Target, a YlbF family regulator from a Spirochaetota bacterium: MSDIEDIKQKAYELANSIAEHPVATRYFSLLQQMNEDEEALQLLSRLVEHGKKLNQKMESGEIDIENDPVSVELREALIEKPLVKEFVTAQNEYLGLIKEIMEILHHRLNP

Starting binder, a nanobody (VHH): DVQLQASGGGSVQAGGSLRLSCVASQNISDFSAVGWYRQVPGSQRERVALILMDLTFYAGSVEGRFTISRDNAKNSIYLQMNNLKPEDSAVYYCRAMGRYSYWGQGTQVTVSS

Here is the predicted structure of the unmutated complex.
Amino acid sequence: MSDIEDIKQKAYELANSIAEHPVATRYFSLLQQMNEDEEALQLLSRLVEHGKKLNQKMESGEIDIENDPVSVELREALIEKPLVKEFVTAQNEYLGLIKEIMEILHHRLNP
Amino acid sequence: DVQLQASGGGSVQAGGSLRLSCVASQNISDFSAVGWYRQVPGSQRERVALILMDLTFYAGSVEGRFTISRDNAKNSIYLQMNNLKPEDSAVYYCRAMGRYSYWGQGTQVTVSS
């Protein structure tokens, strides 16, 4: 009983350390700003959908991103709404931190 | 073109519960954001709940009472509404956000004292 509770306590302490890190605080602050901005939410949704389509085409090697009309339209929209780009950047940094932590756990437990 | 079909509205007494459902004509997993909105005649439509990148957000007036969920296998978005109040009476609309914003036709919820 106490051994499992000690493990849970250490997990809580790790989560607190992550939550206090600037990478996490920036991500969650921008996430809240996204939540409060309907135009930003719509632009993010367009960007995510288009990125999925581009990824499929890039795997085939058949796309010129610079001349793609939708990509040009989205780049212009991102200039006018920089919150979305800031959010995507912060999300990538946060998910990168989480991935590194998960890799440490997996490596230690499965040498 | 994406079509959303909302259902599950109805009349209940205050303190009661309802579960709204919204079925999409294409994979709901293709949308980074889905939500529920409500509108009382003469007012602007207000957002009640949102799923954005697997995280949930609620209007302050419904937090703790309403739960939004998504079932990708059933192409469905749900709103579980508990401890309903007369001020929750409205037409409820589901929304899915992709390249365009898509709306369901609405379902009426009426909560009596």

The site is a helical surface of the target, combining nonpolar residues such as L31, L41, L44 and V48 with polar ones such as N35, E38, Q42, S45 and K52. The nanobody meets it with all three CDR loops and part of its framework. Residues are numbered sequentially along each chain, not by an antibody scheme.

Every structure and binding outcome here is computed, not measured. Each candidate is made from the best design so far, called the template, and compared with it. Edits always refer to the binder.

## Candidate 1: S32A

In this model, S32A appears to improve binding. In CDR1, serine hydrogen-bonds to the target's S45 and touches V48, whereas alanine packs against L44, S45 and V48. Framework residues Y37 and R47 lose their bonds to the target's E38, yet the design advances. A small nonpolar group probably suits this largely nonpolar patch better than a hydroxyl does. S32A enters the template.

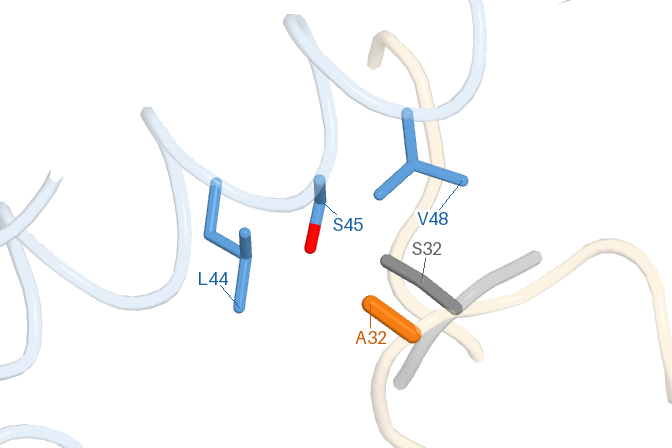
S32A beside the target's L44, S45 and V48, with the old side chain in gray, the new one in orange and target residues in blue. Here and below, any dashes link polar atoms that lie close in one sampled model; the description keeps to bonds found in a majority of the models.

## Candidate 2: L55Y

The prediction places L55Y far above the template. Leucine at this CDR2 position touches the target's F28 and L31, and tyrosine keeps both while reaching Y27. The binder's G98 also gains a backbone hydrogen bond to the target's R46. The broad ring plausibly covers more of an aromatic, nonpolar surface than leucine can. L55Y is carried forward.

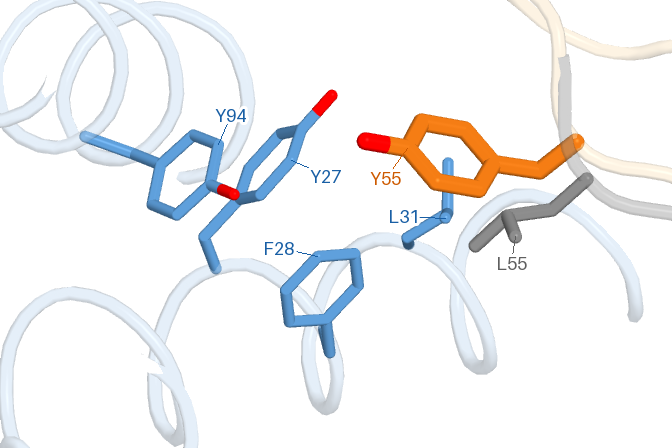
L55Y with the target's Y27, F28, L31 and Y94.

## Candidate 3: L52Q/F57K

With L52Q/F57K, predicted binding moves sharply downward. In the template's CDR2, L52 lies against the target's L31, M34 and L41, and F57 against L31 and N35. The variant cannot be placed reliably on the target, so its contacts are unknown. Putting an amide and a charge on a greasy surface is a likely cause, although the two effects cannot be separated. Neither edit is kept.

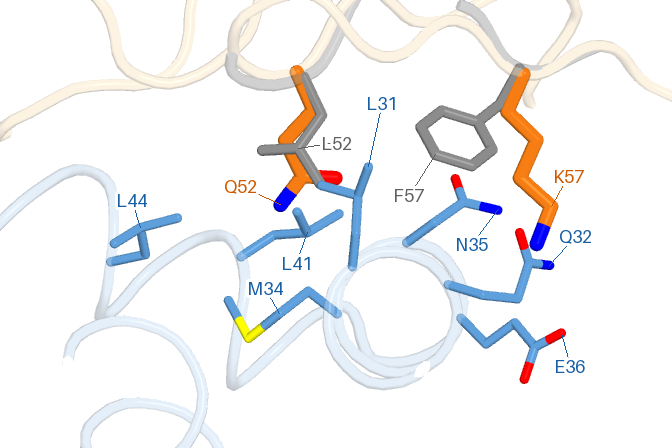
L52Q/F57K laid onto the earlier design's pose, near the target's L31, M34, N35 and L41.

## Candidate 4: L52T/R99N

L52T/R99N appears to leave the modeled binder much worse at binding. Threonine makes no consistent contact where leucine touched the target's L31, M34 and L41. In CDR3, N99 rests against the target's E49 in place of arginine's backbone hydrogen bond to it.

The binder's L50 and M53 also lose their packing and D30 its salt bridge, despite new contacts from Y37 and R47. Loss of the leucine's nonpolar bulk is a reasonable suspect, but this pair does not isolate it. The template stands.

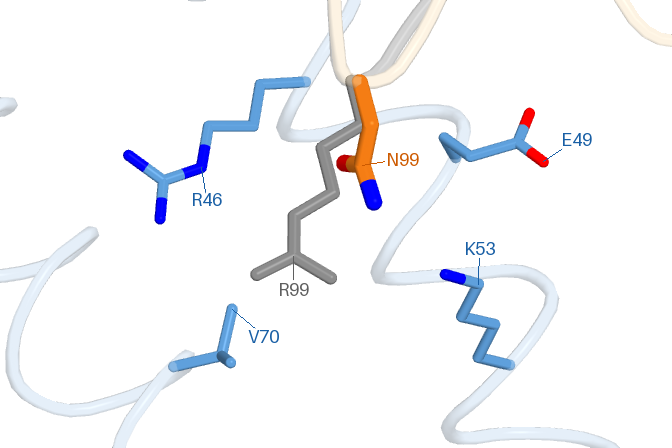
R99N with the target's R46, E49, K53 and V70.

## Candidate 5: A32L

A32L falls below the template in predicted binding. Alanine touches the target's S45 and V48, while leucine shifts to L44 and S45. The binder's R47 gains a salt bridge, but D30 loses its own, and L50 and L52 lose contact with the target's L41 and M34, respectively. The larger side chain may be nudging the surfaces out of register. Alanine stays.

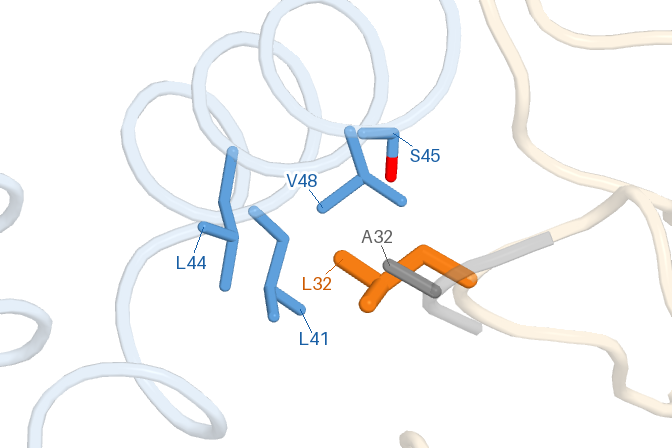
A32L among the target's L41, L44, S45 and V48.

## Candidate 6: A33V/M53L

For A33V/M53L, the direction of predicted binding is upward. In CDR1, A33 only grazes the target's S45, whereas valine packs against L41. In CDR2, position 53 exchanges methionine's contact with the target's L44 for leucine's with F87.

The binder's L50 leaves the target's L41, and G98 loses its backbone bond to R46. Both new side chains are branched and nonpolar and find nonpolar partners, which may explain the gain, but neither can be credited alone. Both join the template.

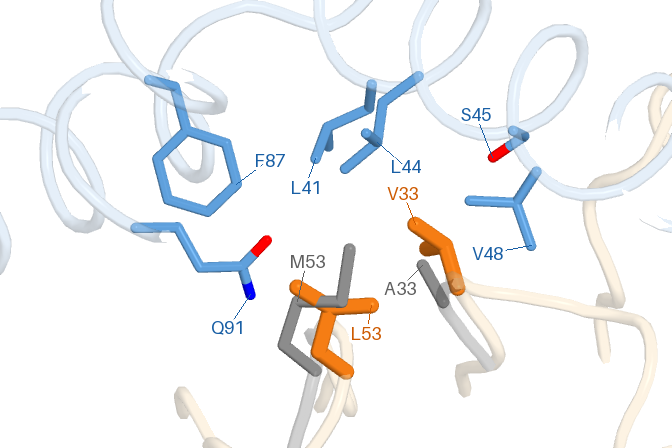
A33V/M53L with the target's L41, L44, S45 and F87.

## Candidate 7: F57N

In the model, F57N weakens binding severely. Asparagine still touches the target's N35 and adds a hydrogen bond to Q32, but gives up the ring's contact with L31. The binder's R47, L52 and D30 each lose a contact too. A new hydrogen bond seems a poor substitute for covering the target's leucine, and the ring may also steady its neighbors. F57 is retained.

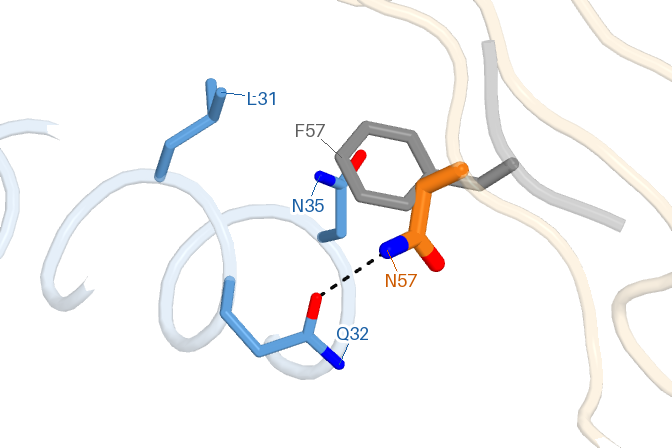
F57N with the target's L31, Q32 and N35.

## Candidate 8: R95N

R95N is predicted to bind less well than the template. Arginine in CDR3 forms a salt bridge with the target's E38, and the short, neutral asparagine finds no lasting partner. The binder's Y37 and R47 pick up bonds to E38, but M97 and S101 lose hold of the target's Q42. This suggests that R95 both pairs with the acid and helps seat its loop, so it stays.

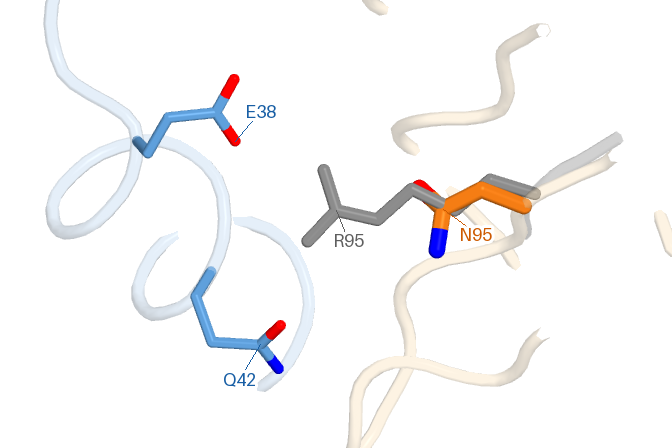
R95N with the target's E38 and Q42.

## Candidate 9: L53F

L53F moves predicted binding in neither direction. Phenylalanine keeps leucine's contact with the target's F87 and adds L44 and V48. Elsewhere, the binder's R47 gains a salt bridge to E38, while L52 loses the target's M34. The position evidently has room for a ring, but a wider footprint need not make a better design. The template keeps L53.

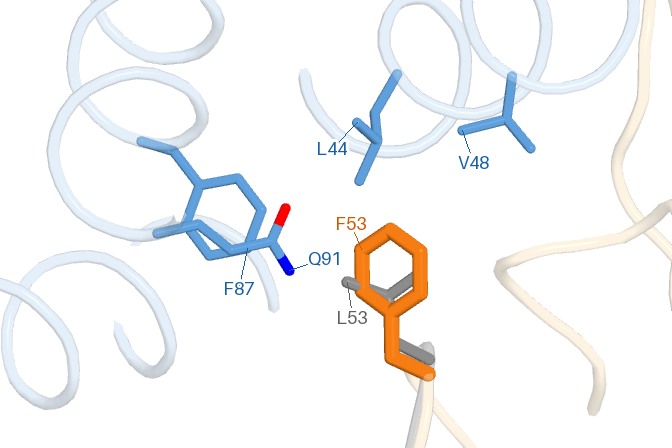
L53F with the target's L44, V48, F87 and Q91.

## Candidate 10: V33T/F57I

V33T/F57I appears to make the binder far worse in this model. The template's V33 touches the target's L41, and F57 touches L31 and N35, but the variant has no trustworthy bound arrangement to compare. Threonine brings a hydroxyl to a nonpolar contact, and isoleucine lacks the ring's flat face. Candidate 7 makes position 57 a suspect, though either edit could contribute. Both are dropped.

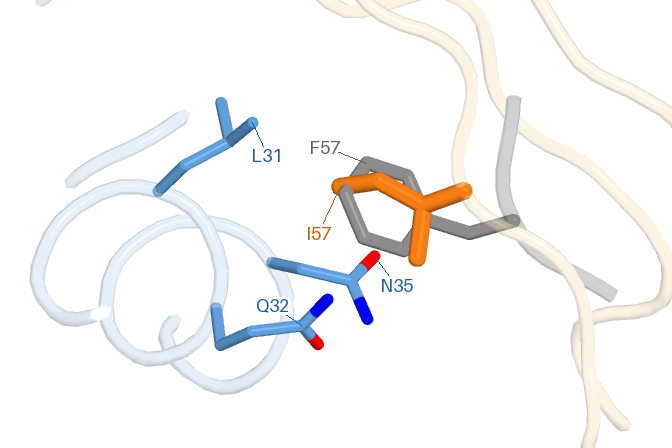
F57I with the target's L31, Q32 and N35.

## Candidate 11: M97T

The calculation ranks M97T below the template. Methionine in CDR3 spans the target's L41 and Q42. Threonine keeps Q42 and adds packing and a backbone hydrogen bond with S45, but misses L41. The binder's G98 and R99 lose their backbone bonds to Q42, although Y55 gains a hydrogen bond to the target's Y27. Methionine's long nonpolar chain probably helps hold the loop in place, and it remains.

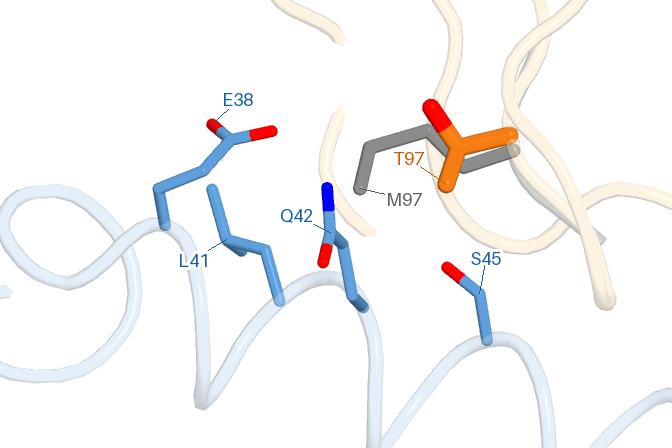
M97T with the target's E38, L41, Q42 and S45.

## Candidate 12: D30N

For D30N, predicted binding shows no clear change. Aspartate in CDR1 both touches the target's K52 and forms a salt bridge with it, and asparagine keeps only the packing. The charge pair seems to add little, perhaps because water competes for it. The template is unchanged.

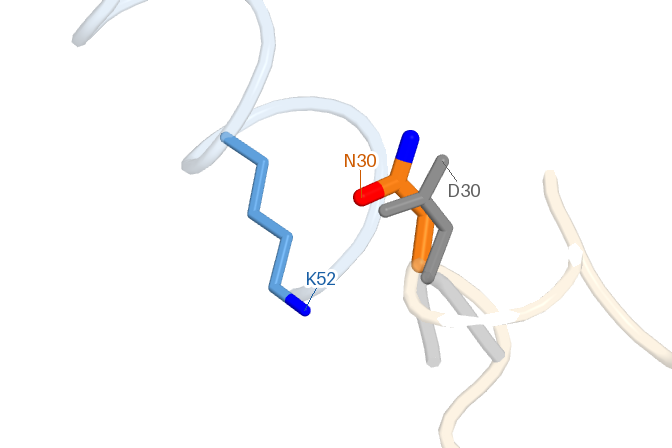
D30N beside the target's K52.

## Candidate 13: R99S

R99S leaves the binder about as good at binding as before, according to the model. Arginine hydrogen-bonds to the target's Q42 and E49 through its backbone. Serine loses the Q42 bond but keeps the one to E49 and adds a side-chain bond there. Since backbone bonds need no particular side chain, arginine's length and charge may be dispensable. With no gain, the edit is set aside.

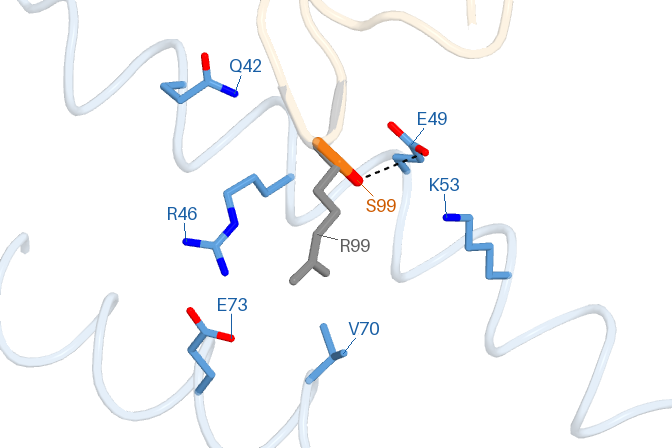
R99S with the target's Q42, R46, E49 and E73.

## Candidate 14: A32P/G98N

A32P/G98N comes out below the template in the prediction. Proline keeps alanine's contact with the target's V48 and adds S45. In CDR3, asparagine preserves glycine's backbone bond to the target's Q42 and reaches E49, with which the binder's R99 now forms a salt bridge.

However, the binder's S29 and S101 lose their hydrogen bonds to the target's K52 and Q42, respectively. Proline may strain CDR1, but the blame cannot be assigned to one edit. Neither is adopted.

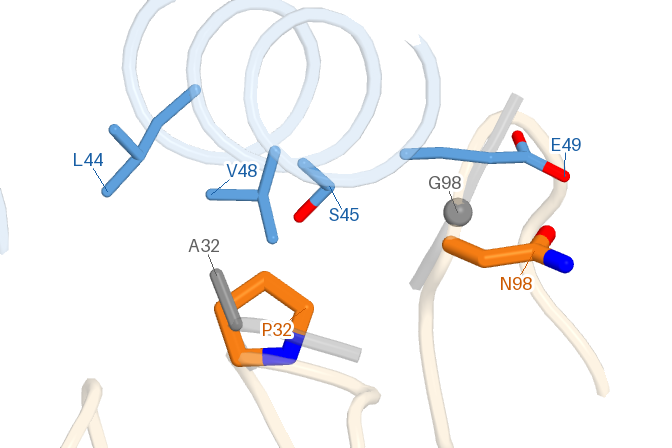
A32P/G98N with the target's L44, S45, V48 and E49.

## Candidate 15: G98H

With G98H, the predicted trend in binding is flat. Histidine retains the backbone bond to the target's Q42 and packs against E49, while the binder's S29, R99 and S101 each lose a hydrogen bond. Position 98 can therefore accept a side chain, which casts some suspicion on the proline of candidate 14. The S29 and S101 bonds vanish in both candidates, so their loss alone does not explain that decline. Glycine stays.

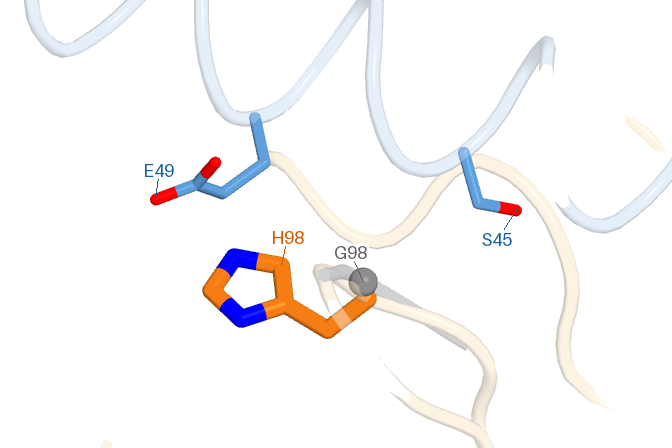
G98H with the target's S45 and E49.

## Candidate 16: A32W

In this model, A32W appears to reduce binding. Tryptophan keeps alanine's contact with the target's V48 and adds L44, but the binder's S29 loses its bond to K52 and L52 slips off the target's M34. As with leucine here, extra bulk seems to disturb the fit elsewhere. The template keeps A32.

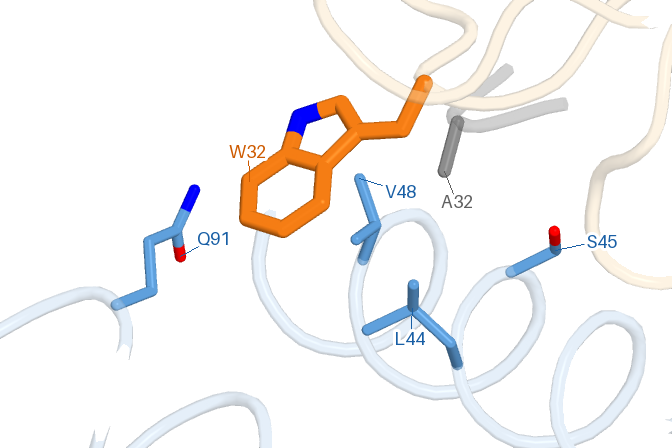
A32W with the target's L44, S45, V48 and Q91.

## Candidate 17: R99I

The prediction places R99I level with the template. Of arginine's backbone bonds to the target's Q42 and E49, isoleucine keeps the latter, and it also packs against E49 and K53. Arginine, serine and isoleucine differ greatly yet fare alike, suggesting that side-chain identity matters little here. The edit is not carried forward.

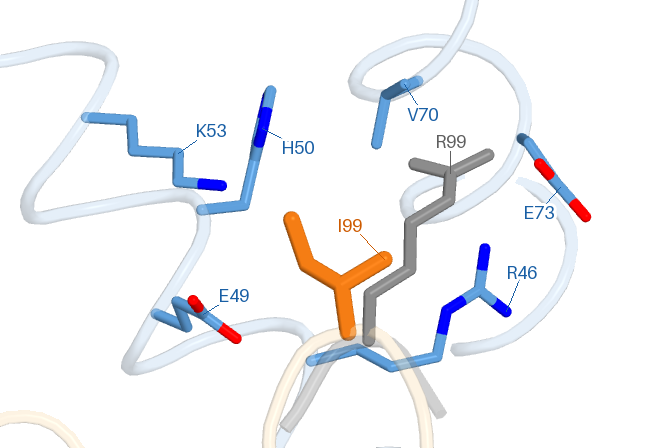
R99I with the target's R46, E49, K53 and E73.

The best design overall is candidate 6, which carries S32A/A33V/M53L/L55Y. It is predicted to bind far better than the starting nanobody, with a confidently modeled interface.

Final sequence: DVQLQASGGGSVQAGGSLRLSCVASQNISDFAVVGWYRQVPGSQRERVALILLDYTFYAGSVEGRFTISRDNAKNSIYLQMNNLKPEDSAVYYCRAMGRYSYWGQGTQVTVSS

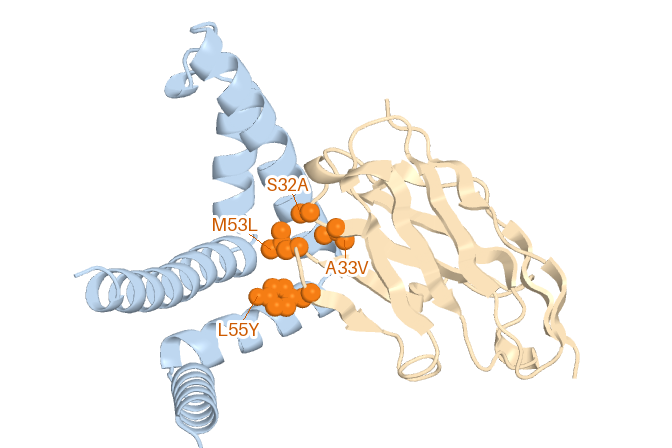
The final complex, with the target in pale blue, the binder in pale orange and the side chains that differ from the start as orange spheres.

The predictions favor a binder that covers the target's nonpolar helical surface, chiefly with CDR2. Aromatic rings suit binder position 55, against the target's Y27, F28 and L31, and position 57, against L31 and N35. Leucine suits position 52, over the target's L31, M34 and L41, although its replacements are tested only in pairs. Valine at 33 and leucine at 53 work well together against the target's L41 and F87, and phenylalanine serves equally at 53. Position 32, beside the target's V48, does best with a small nonpolar side chain.

In CDR3, the predictions favor a long, positive side chain at 95 for the target's E38 and a long, nonpolar one at 97 for L41 and Q42. Binder positions 30, 98 and 99 tolerate the single edits tried without profiting from them. The changes to avoid are bulk at 32, shortening 95 or 97, losing the ring at 57 and, less certainly, polar residues at 52. On this target, the models reward well-fitted nonpolar packing more consistently than an added hydrogen bond or salt bridge.